# Reading a minibinder interface, swap by swap

The target is a DUF306 domain-containing protein from an unclassified Prevotella, and the binder is a 67-residue minibinder.

Target sequence: MNKNFFYAAMAAALLASCSTSQKATSLTALNGEWNIEKIEGKAIDKSLSENEAFLGFDTAKKSVYGCTGCNRLTGSFGIDSNNVLDLSKMGSTRMMCKDMTTETMVLGALQKVKTFKVDKKGNLLLTNEKGNTIIELTKKK

Starting binder sequence: SEEEFVERLIDSFLDQYPEYEYLYFENLGNSRYRAYFRRKGRSRPRYVDIEFGLLGQNAWYSFPDDQ

The predicted pose of the binder on its target:
Amino acid sequence: MNKNFFYAAMAAALLASCSTSQKATSLTALNGEWNIEKIEGKAIDKSLSENEAFLGFDTAKKSVYGCTGCNRLTGSFGIDSNNVLDLSKMGSTRMMCKDMTTETMVLGALQKVKTFKVDKKGNLLLTNEKGNTIIELTKKK
Amino acid sequence: SEEEFVERLIDSFLDQYPEYEYLYFENLGNSRYRAYFRRKGRSRPRYVDIEFGLLGQNAWYSFPDDQ
């Protein structure tokens, strides 16, 4: 039995496993519901909105949903192997709440999102094309 | 389809405001819709507008109690 053949087969399997695990981890990490905590470095003032601002991702169906703090959100999202995140197809209700500050911040920020990453704490960072953080979110239980 | 997402938004709205019942929606064109509701126990319909695309940041009113 050739020892070099065994090492090459094991190395190839490990590389394929790492590559598959990395892709699954990236897509799996996005999945779930995320409370919106900060927009462009500024904490959301949760006392201003009647509802919690959040985003949910169903990565199996490529669906996005949530709340701006006032209006409900839904749609499909696009994602590629470079963590490019396309949120351009989302729809929203158009209600008027007593305070629209949080919604205005959320909708304005969503237009700037191009990519995403998950930080060391497990928080979701939605980032622009330069990798600058636009929205910081924490995982819901 | 876009109308499937309209139906999801209607369901989401009813989860948030369970005192309403859904009647129907109409397509206004340009990825805009109007969903009609009635508060349980009342006869006057009300509506919520729905728009696809993040460019429509006009968060204007959708409950026309004073029509």

All structures and binding effects here come from computation, not measurement.

The binder's third strand runs along the target's Ser92 to Arg94, joined by backbone hydrogen bonds. From the binder's first helix, Phe5 and Leu9 rest against the target strand around Thr74, while Phe13 meets target Met95. In the loop after the third strand, binder Leu54 reaches the target's helical Leu110 and Gln111, and binder Tyr61 lies against target Met96.

Each variant is compared with its parent, the best design up to that point.

## F52Q

The F52Q variant is predicted to bind the target more strongly than its parent. Binder Phe52, on the third strand, packed against target Thr74 and Gly91; glutamine only grazes target Met90 and Gly91. Binder Phe5 now reaches Gly91, and binder Tyr17 gains a hydrogen bond to target Asn51. Removing the ring may let the helix settle differently. This variant becomes the parent.

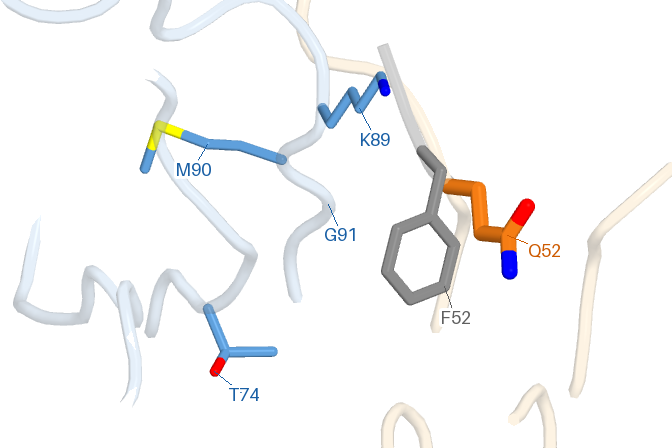
F52Q near target Thr74, Met90 and Gly91, with the old side chain gray, the new one orange and target residues blue. Only one of the repeated predictions is pictured each time, with dashes for its possible hydrogen bonds; the text counts only contacts that most of the models share.

## L9Y

Predicted binding after L9Y is far weaker. Leucine at this helix position nestles among target Arg72, Leu73, Thr74, Ser92 and Thr93, and with tyrosine the binder has no reliable placement. The long, rigid ring probably does not fit. Leu9 stays.

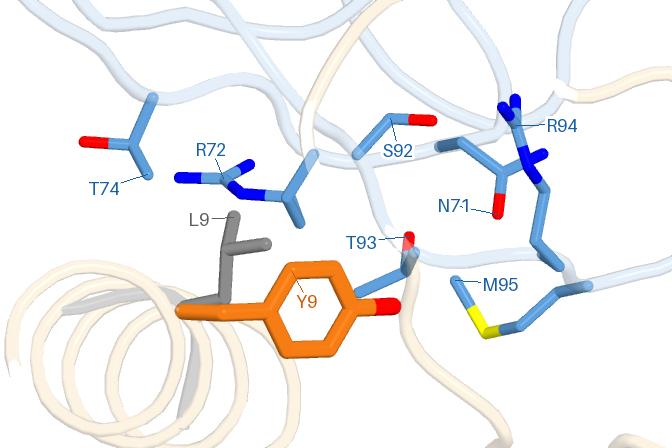
L9Y laid onto the parent's pose, near target Arg72, Thr74, Ser92 and Thr93.

## R8Y and S62T

With R8Y and S62T, the binder is expected to bind much less tightly, and its position becomes uncertain. Binder Arg8 lay against target Thr74, while the loop residue Ser62 brushed target Arg94 to Met96. A stiff ring or an added branch could each be awkward, and the pair is dropped.

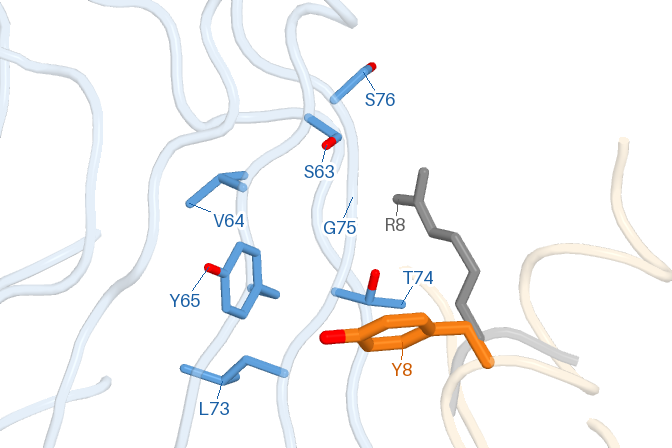
R8Y beside target Ser63, Thr74 and Gly75.

## L9A and L54T

L9A with L54T yields a binder predicted to grip far less firmly than the parent, with no dependable pose. Alanine shortens the helix's central contact, and threonine replaces the leucine lying against target Met90 and Leu110. Lost nonpolar packing at either site could be responsible. Both leucines stay.

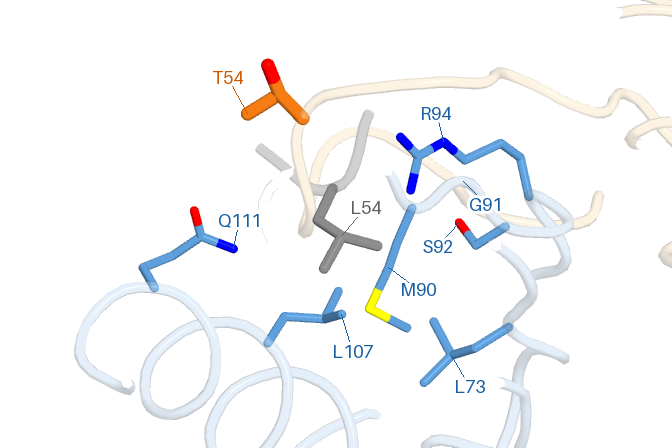
L54T laid onto the parent's pose, near target Met90, Leu107 and Gln111.

## L55R and W60D

Modelled binding under L55R and W60D is improved. Binder Leu55 packed against target Gln111, which arginine only skims, along with target Arg94. Binder Trp60 grazed target Arg94 and Met96, and aspartate grazes just Arg94. These faint contacts do not explain the gain, though polar side chains may suit such peripheral loop positions. Both swaps carry forward.

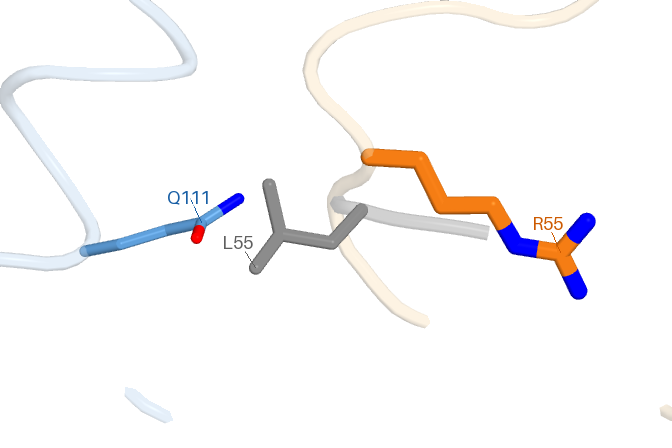
L55R beside target Gln111.

## D49N and E51L

The changes are D49N and E51L, and the predicted hold is tighter. Both binder strand positions keep their backbone hydrogen bonds, 49 to target Arg94 and 51 to target Ser92. Leucine gives up glutamate's salt bridge with Arg94 but still packs against it, plausibly along the arginine's nonpolar stem. Binder Arg55 also gains a backbone hydrogen bond to Arg94. The swaps share the credit and enter the parent together.

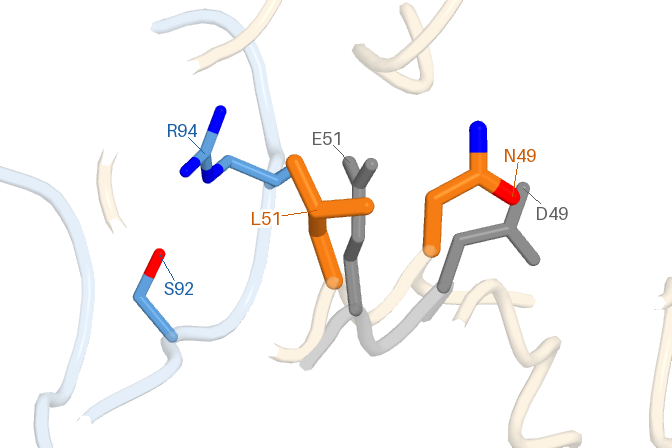
E51L and D49N alongside target Ser92 and Arg94.

## L54W and P64K

The variant carrying L54W and P64K is predicted to bind far less strongly than the parent. Binder Trp54 keeps leucine's packing partners and adds a hydrogen bond to the backbone of target Leu87. Binder Lys64, replacing a proline that hardly met the target, forms a salt bridge with target Glu50. However, binder residues 53 to 55 lose their backbone hydrogen bonds to target Arg94, suggesting that the larger ring displaces the loop. Neither swap is kept.

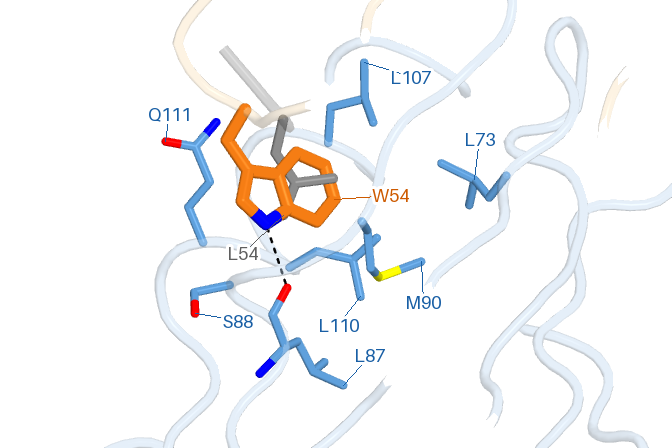
L54W among target Leu87, Met90, Leu110 and Gln111.

## N49D and L51H

Computed binding after N49D and L51H is weaker. The strand's backbone bonds survive, and binder His51 still packs on target Arg94, but binder Arg55 and Tyr61 lose contact with that arginine. Histidine may cover it less well than leucine, or the restored charge at 49 may be unhelpful. The parent stands.

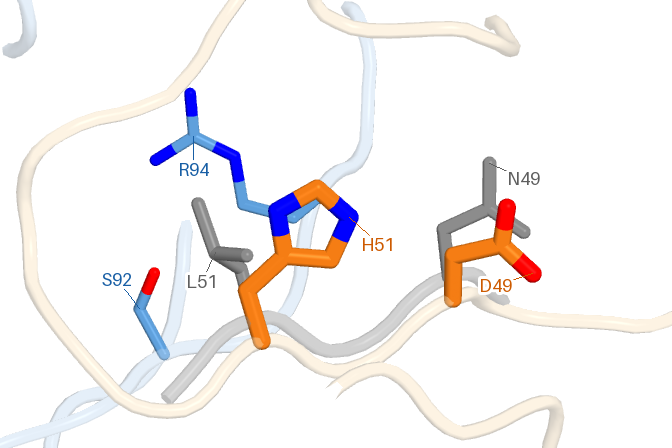
L51H and N49D alongside target Ser92 and Arg94.

## Y17F and I50K

With Y17F and I50K, the binder is expected to bind much less tightly, and no convincing pose emerges. Phenylalanine lacks the hydroxyl with which binder Tyr17 can bond to target Asn51. Lysine puts a charge where binder Ile50 packed against target Thr93, which could be costly within the interface. Both are discarded.

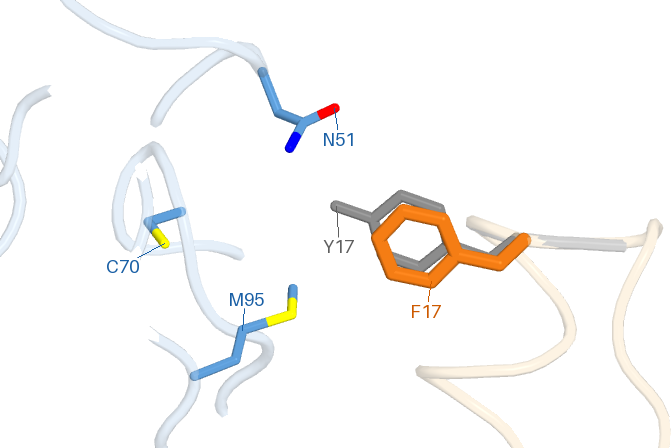
Y17F laid onto the parent's pose, near target Asn51, Cys70 and Met95.

## Q16Y and Y61E

Q16Y with Y61E gives a binder predicted to grip less firmly. On the binder's helix, Tyr16 still touches target Asn51 and Arg72 but loses glutamine's hydrogen bonds to them. Binder Tyr61 spread across target Arg94, Met95, Met96, Met100 and Glu103, hydrogen bonding to the last; glutamate reaches only Met96. Neighboring binder Ser62 loses its backbone pairing too. Either swap could account for the decline, and neither is retained.

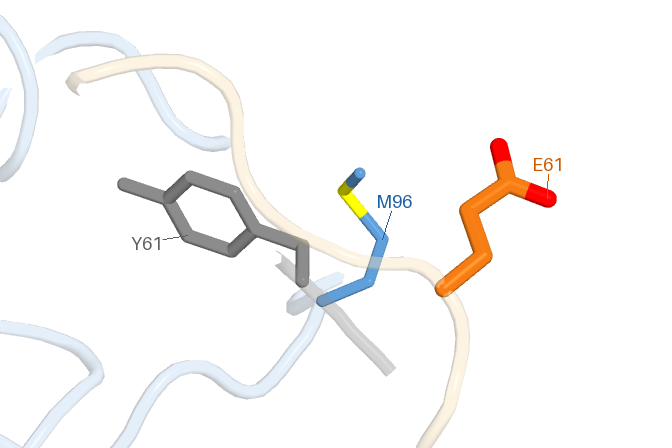
Y61E beside target Met96, with the old binder laid onto the new pose.

## R8H

Predicted binding under R8H is severely impaired. Histidine still packs against target Thr74 but lacks arginine's hydrogen bond to the backbone of target Gly75, probably because it is too short. Farther off, binder Tyr61 loses its packing on target Met95, Met96 and Met100. This lone swap points to a specific role for Arg8, which stays.

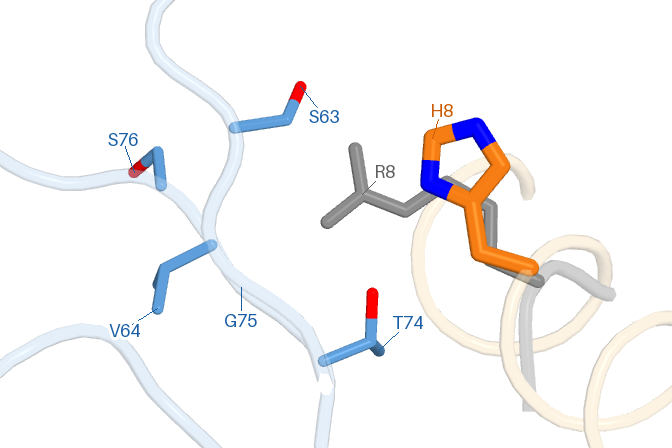
R8H beside target Thr74, Gly75 and Ser76.

## L51D and D60N

The swaps are L51D and D60N, and the modelled hold is looser. Binder Asp51 restores a salt bridge with target Arg94, while Asn60 skims that residue just as aspartate did. Binder Gly53 loses its backbone bond to Arg94, and binder Tyr17 its bond to target Asn51. An opposite charge beside the arginine appears to be no guarantee of improvement. The parent is unchanged.

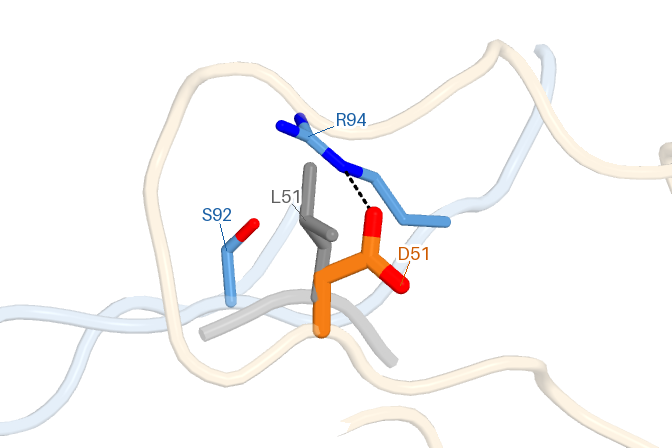
L51D alongside target Ser92 and Arg94.

## F5R and L54K

The F5R and L54K variant is predicted to bind far less strongly, without a well-defined placement. Binder Phe5 covered target Thr74 and Gly91, and binder Leu54 met target Met90, Leu110 and Gln111. Both become charged, and burying either charge is probably expensive. The pair is set aside.

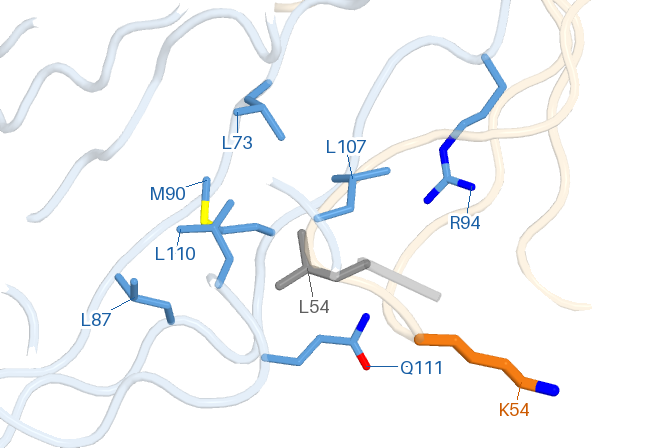
L54K laid onto the parent's pose, near target Met90, Leu110 and Gln111.

## L9I and R55Q

Predicted binding after L9I and R55Q is about the same. Binder Ile9 keeps leucine's contacts except target Leu73, suggesting that a similarly sized aliphatic side chain fits. Binder Gln55 trades the backbone bond to target Arg94 for packing against target Gln111. With no clear gain, the parent stays.

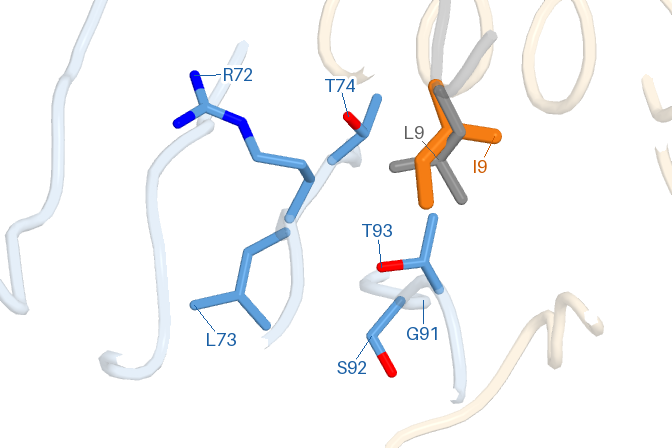
L9I among target Arg72, Leu73, Thr74, Ser92 and Thr93.

## L54Q and D60R

With L54Q and D60R, the binder is expected to bind much less tightly, and its pose is unresolved. Glutamine brings a polar amide to the nonpolar patch at target Met90 and Leu110. Binder Arg60 puts a positive charge near target Arg94, which may repel it. Neither carries forward.

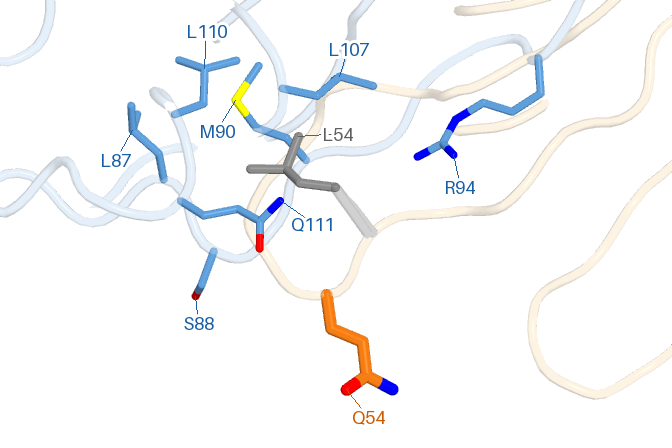
L54Q laid onto the parent's pose, near target Met90, Arg94 and Leu110.

## L9A and P64T

L9A with P64T produces a binder predicted to grip less firmly. Binder Ala9 only brushes target Thr74 and Thr93, likely leaving a gap, and binder Thr64 loses proline's faint touch on target Met96. The pair is dropped. The decline is milder than when L9A accompanied L54T, hinting that L54T added harm of its own.

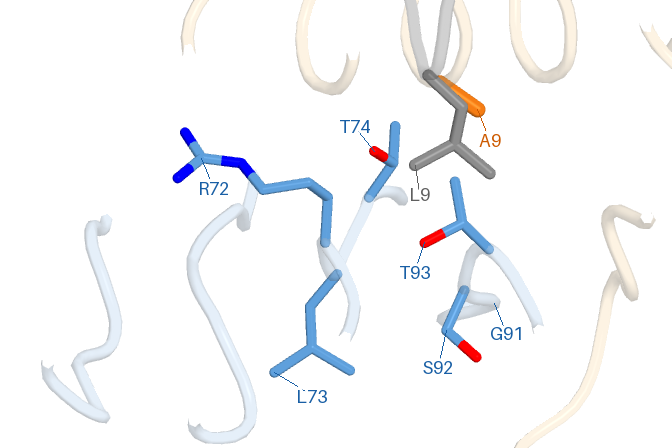
L9A among target Arg72, Thr74, Ser92 and Thr93.

## R8D and Y17F

Modelled binding under R8D and Y17F is greatly impaired, and the binder shifts on the target. Binder Asp8 keeps contact with target Thr74 but cannot donate arginine's hydrogen bond to target Gly75. Binder Phe17 still packs on target Met95 but loses the bond to target Asn51, and binder Gln16 loses its hydrogen bonds as well. The helix seems to lose its polar anchoring, and the parent stands.

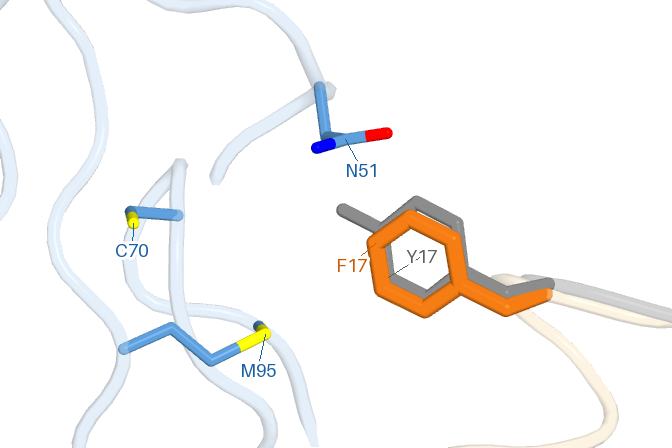
Y17F beside target Asn51, Cys70 and Met95.

## L9F and F13R

The changes are L9F and F13R, and the predicted hold is far looser, with no trustworthy pose. Phenylalanine may crowd binder position 9, as tyrosine seemed to. Arginine replaces the binder ring that lay against target Met95, a poor chemical match for that nonpolar side chain. Neither is kept.

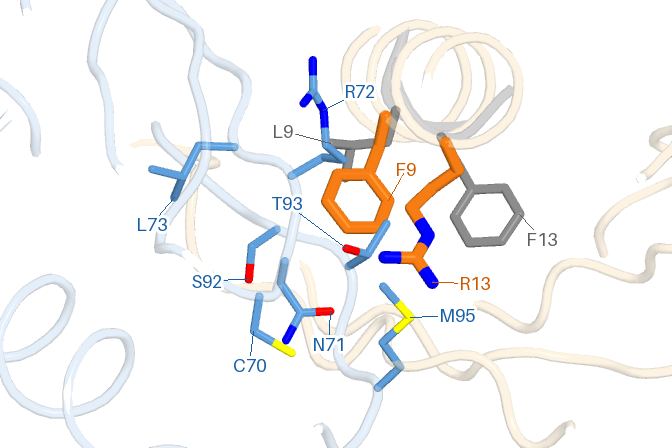
L9F and F13R laid onto the parent's pose, near target Arg72, Thr93 and Met95.

## The resulting design

The best design carries D49N, E51L, F52Q, L55R and W60D. It is predicted to bind far better than the start, with a confidently modelled interface.

Final binder sequence: SEEEFVERLIDSFLDQYPEYEYLYFENLGNSRYRAYFRRKGRSRPRYVNILQGLRGQNADYSFPDDQ

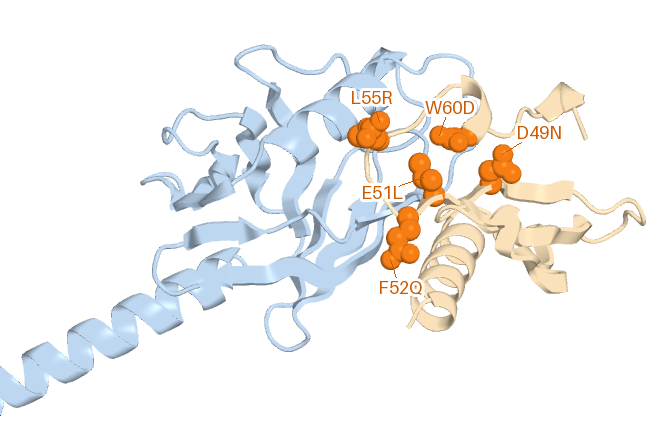
The whole final complex, with the target pale blue, the binder pale orange and side chains that differ from the start as orange spheres.

## What this target wants

The predictions favor a binder strand and flanking loops that form backbone hydrogen bonds with target Met90, Ser92, Arg94 and Met96. Beside target Arg94, designs with leucine at binder position 51 fare better than those with an acid or histidine, though these were always paired swaps. Glutamine beats phenylalanine at 52, and the peripheral positions 55 and 60 accept polar residues.

On the binder's helix, the clearest preferences are a medium aliphatic residue at 9, leucine or perhaps isoleucine, and arginine at 8 to reach the backbone of target Gly75. Paired swaps give less direct support for keeping binder Phe5, Phe13, Ile50 and Leu54 as nonpolar packing, Gln16 and Tyr17 as hydrogen-bonding partners for target Asn51, and Tyr61 across the target's methionines.

The predictions argue against rings or alanine at binder position 9, bulkier or polar replacements at 54, charges at nonpolar packing sites, and new side-chain contacts gained at the expense of backbone bonds to target Arg94.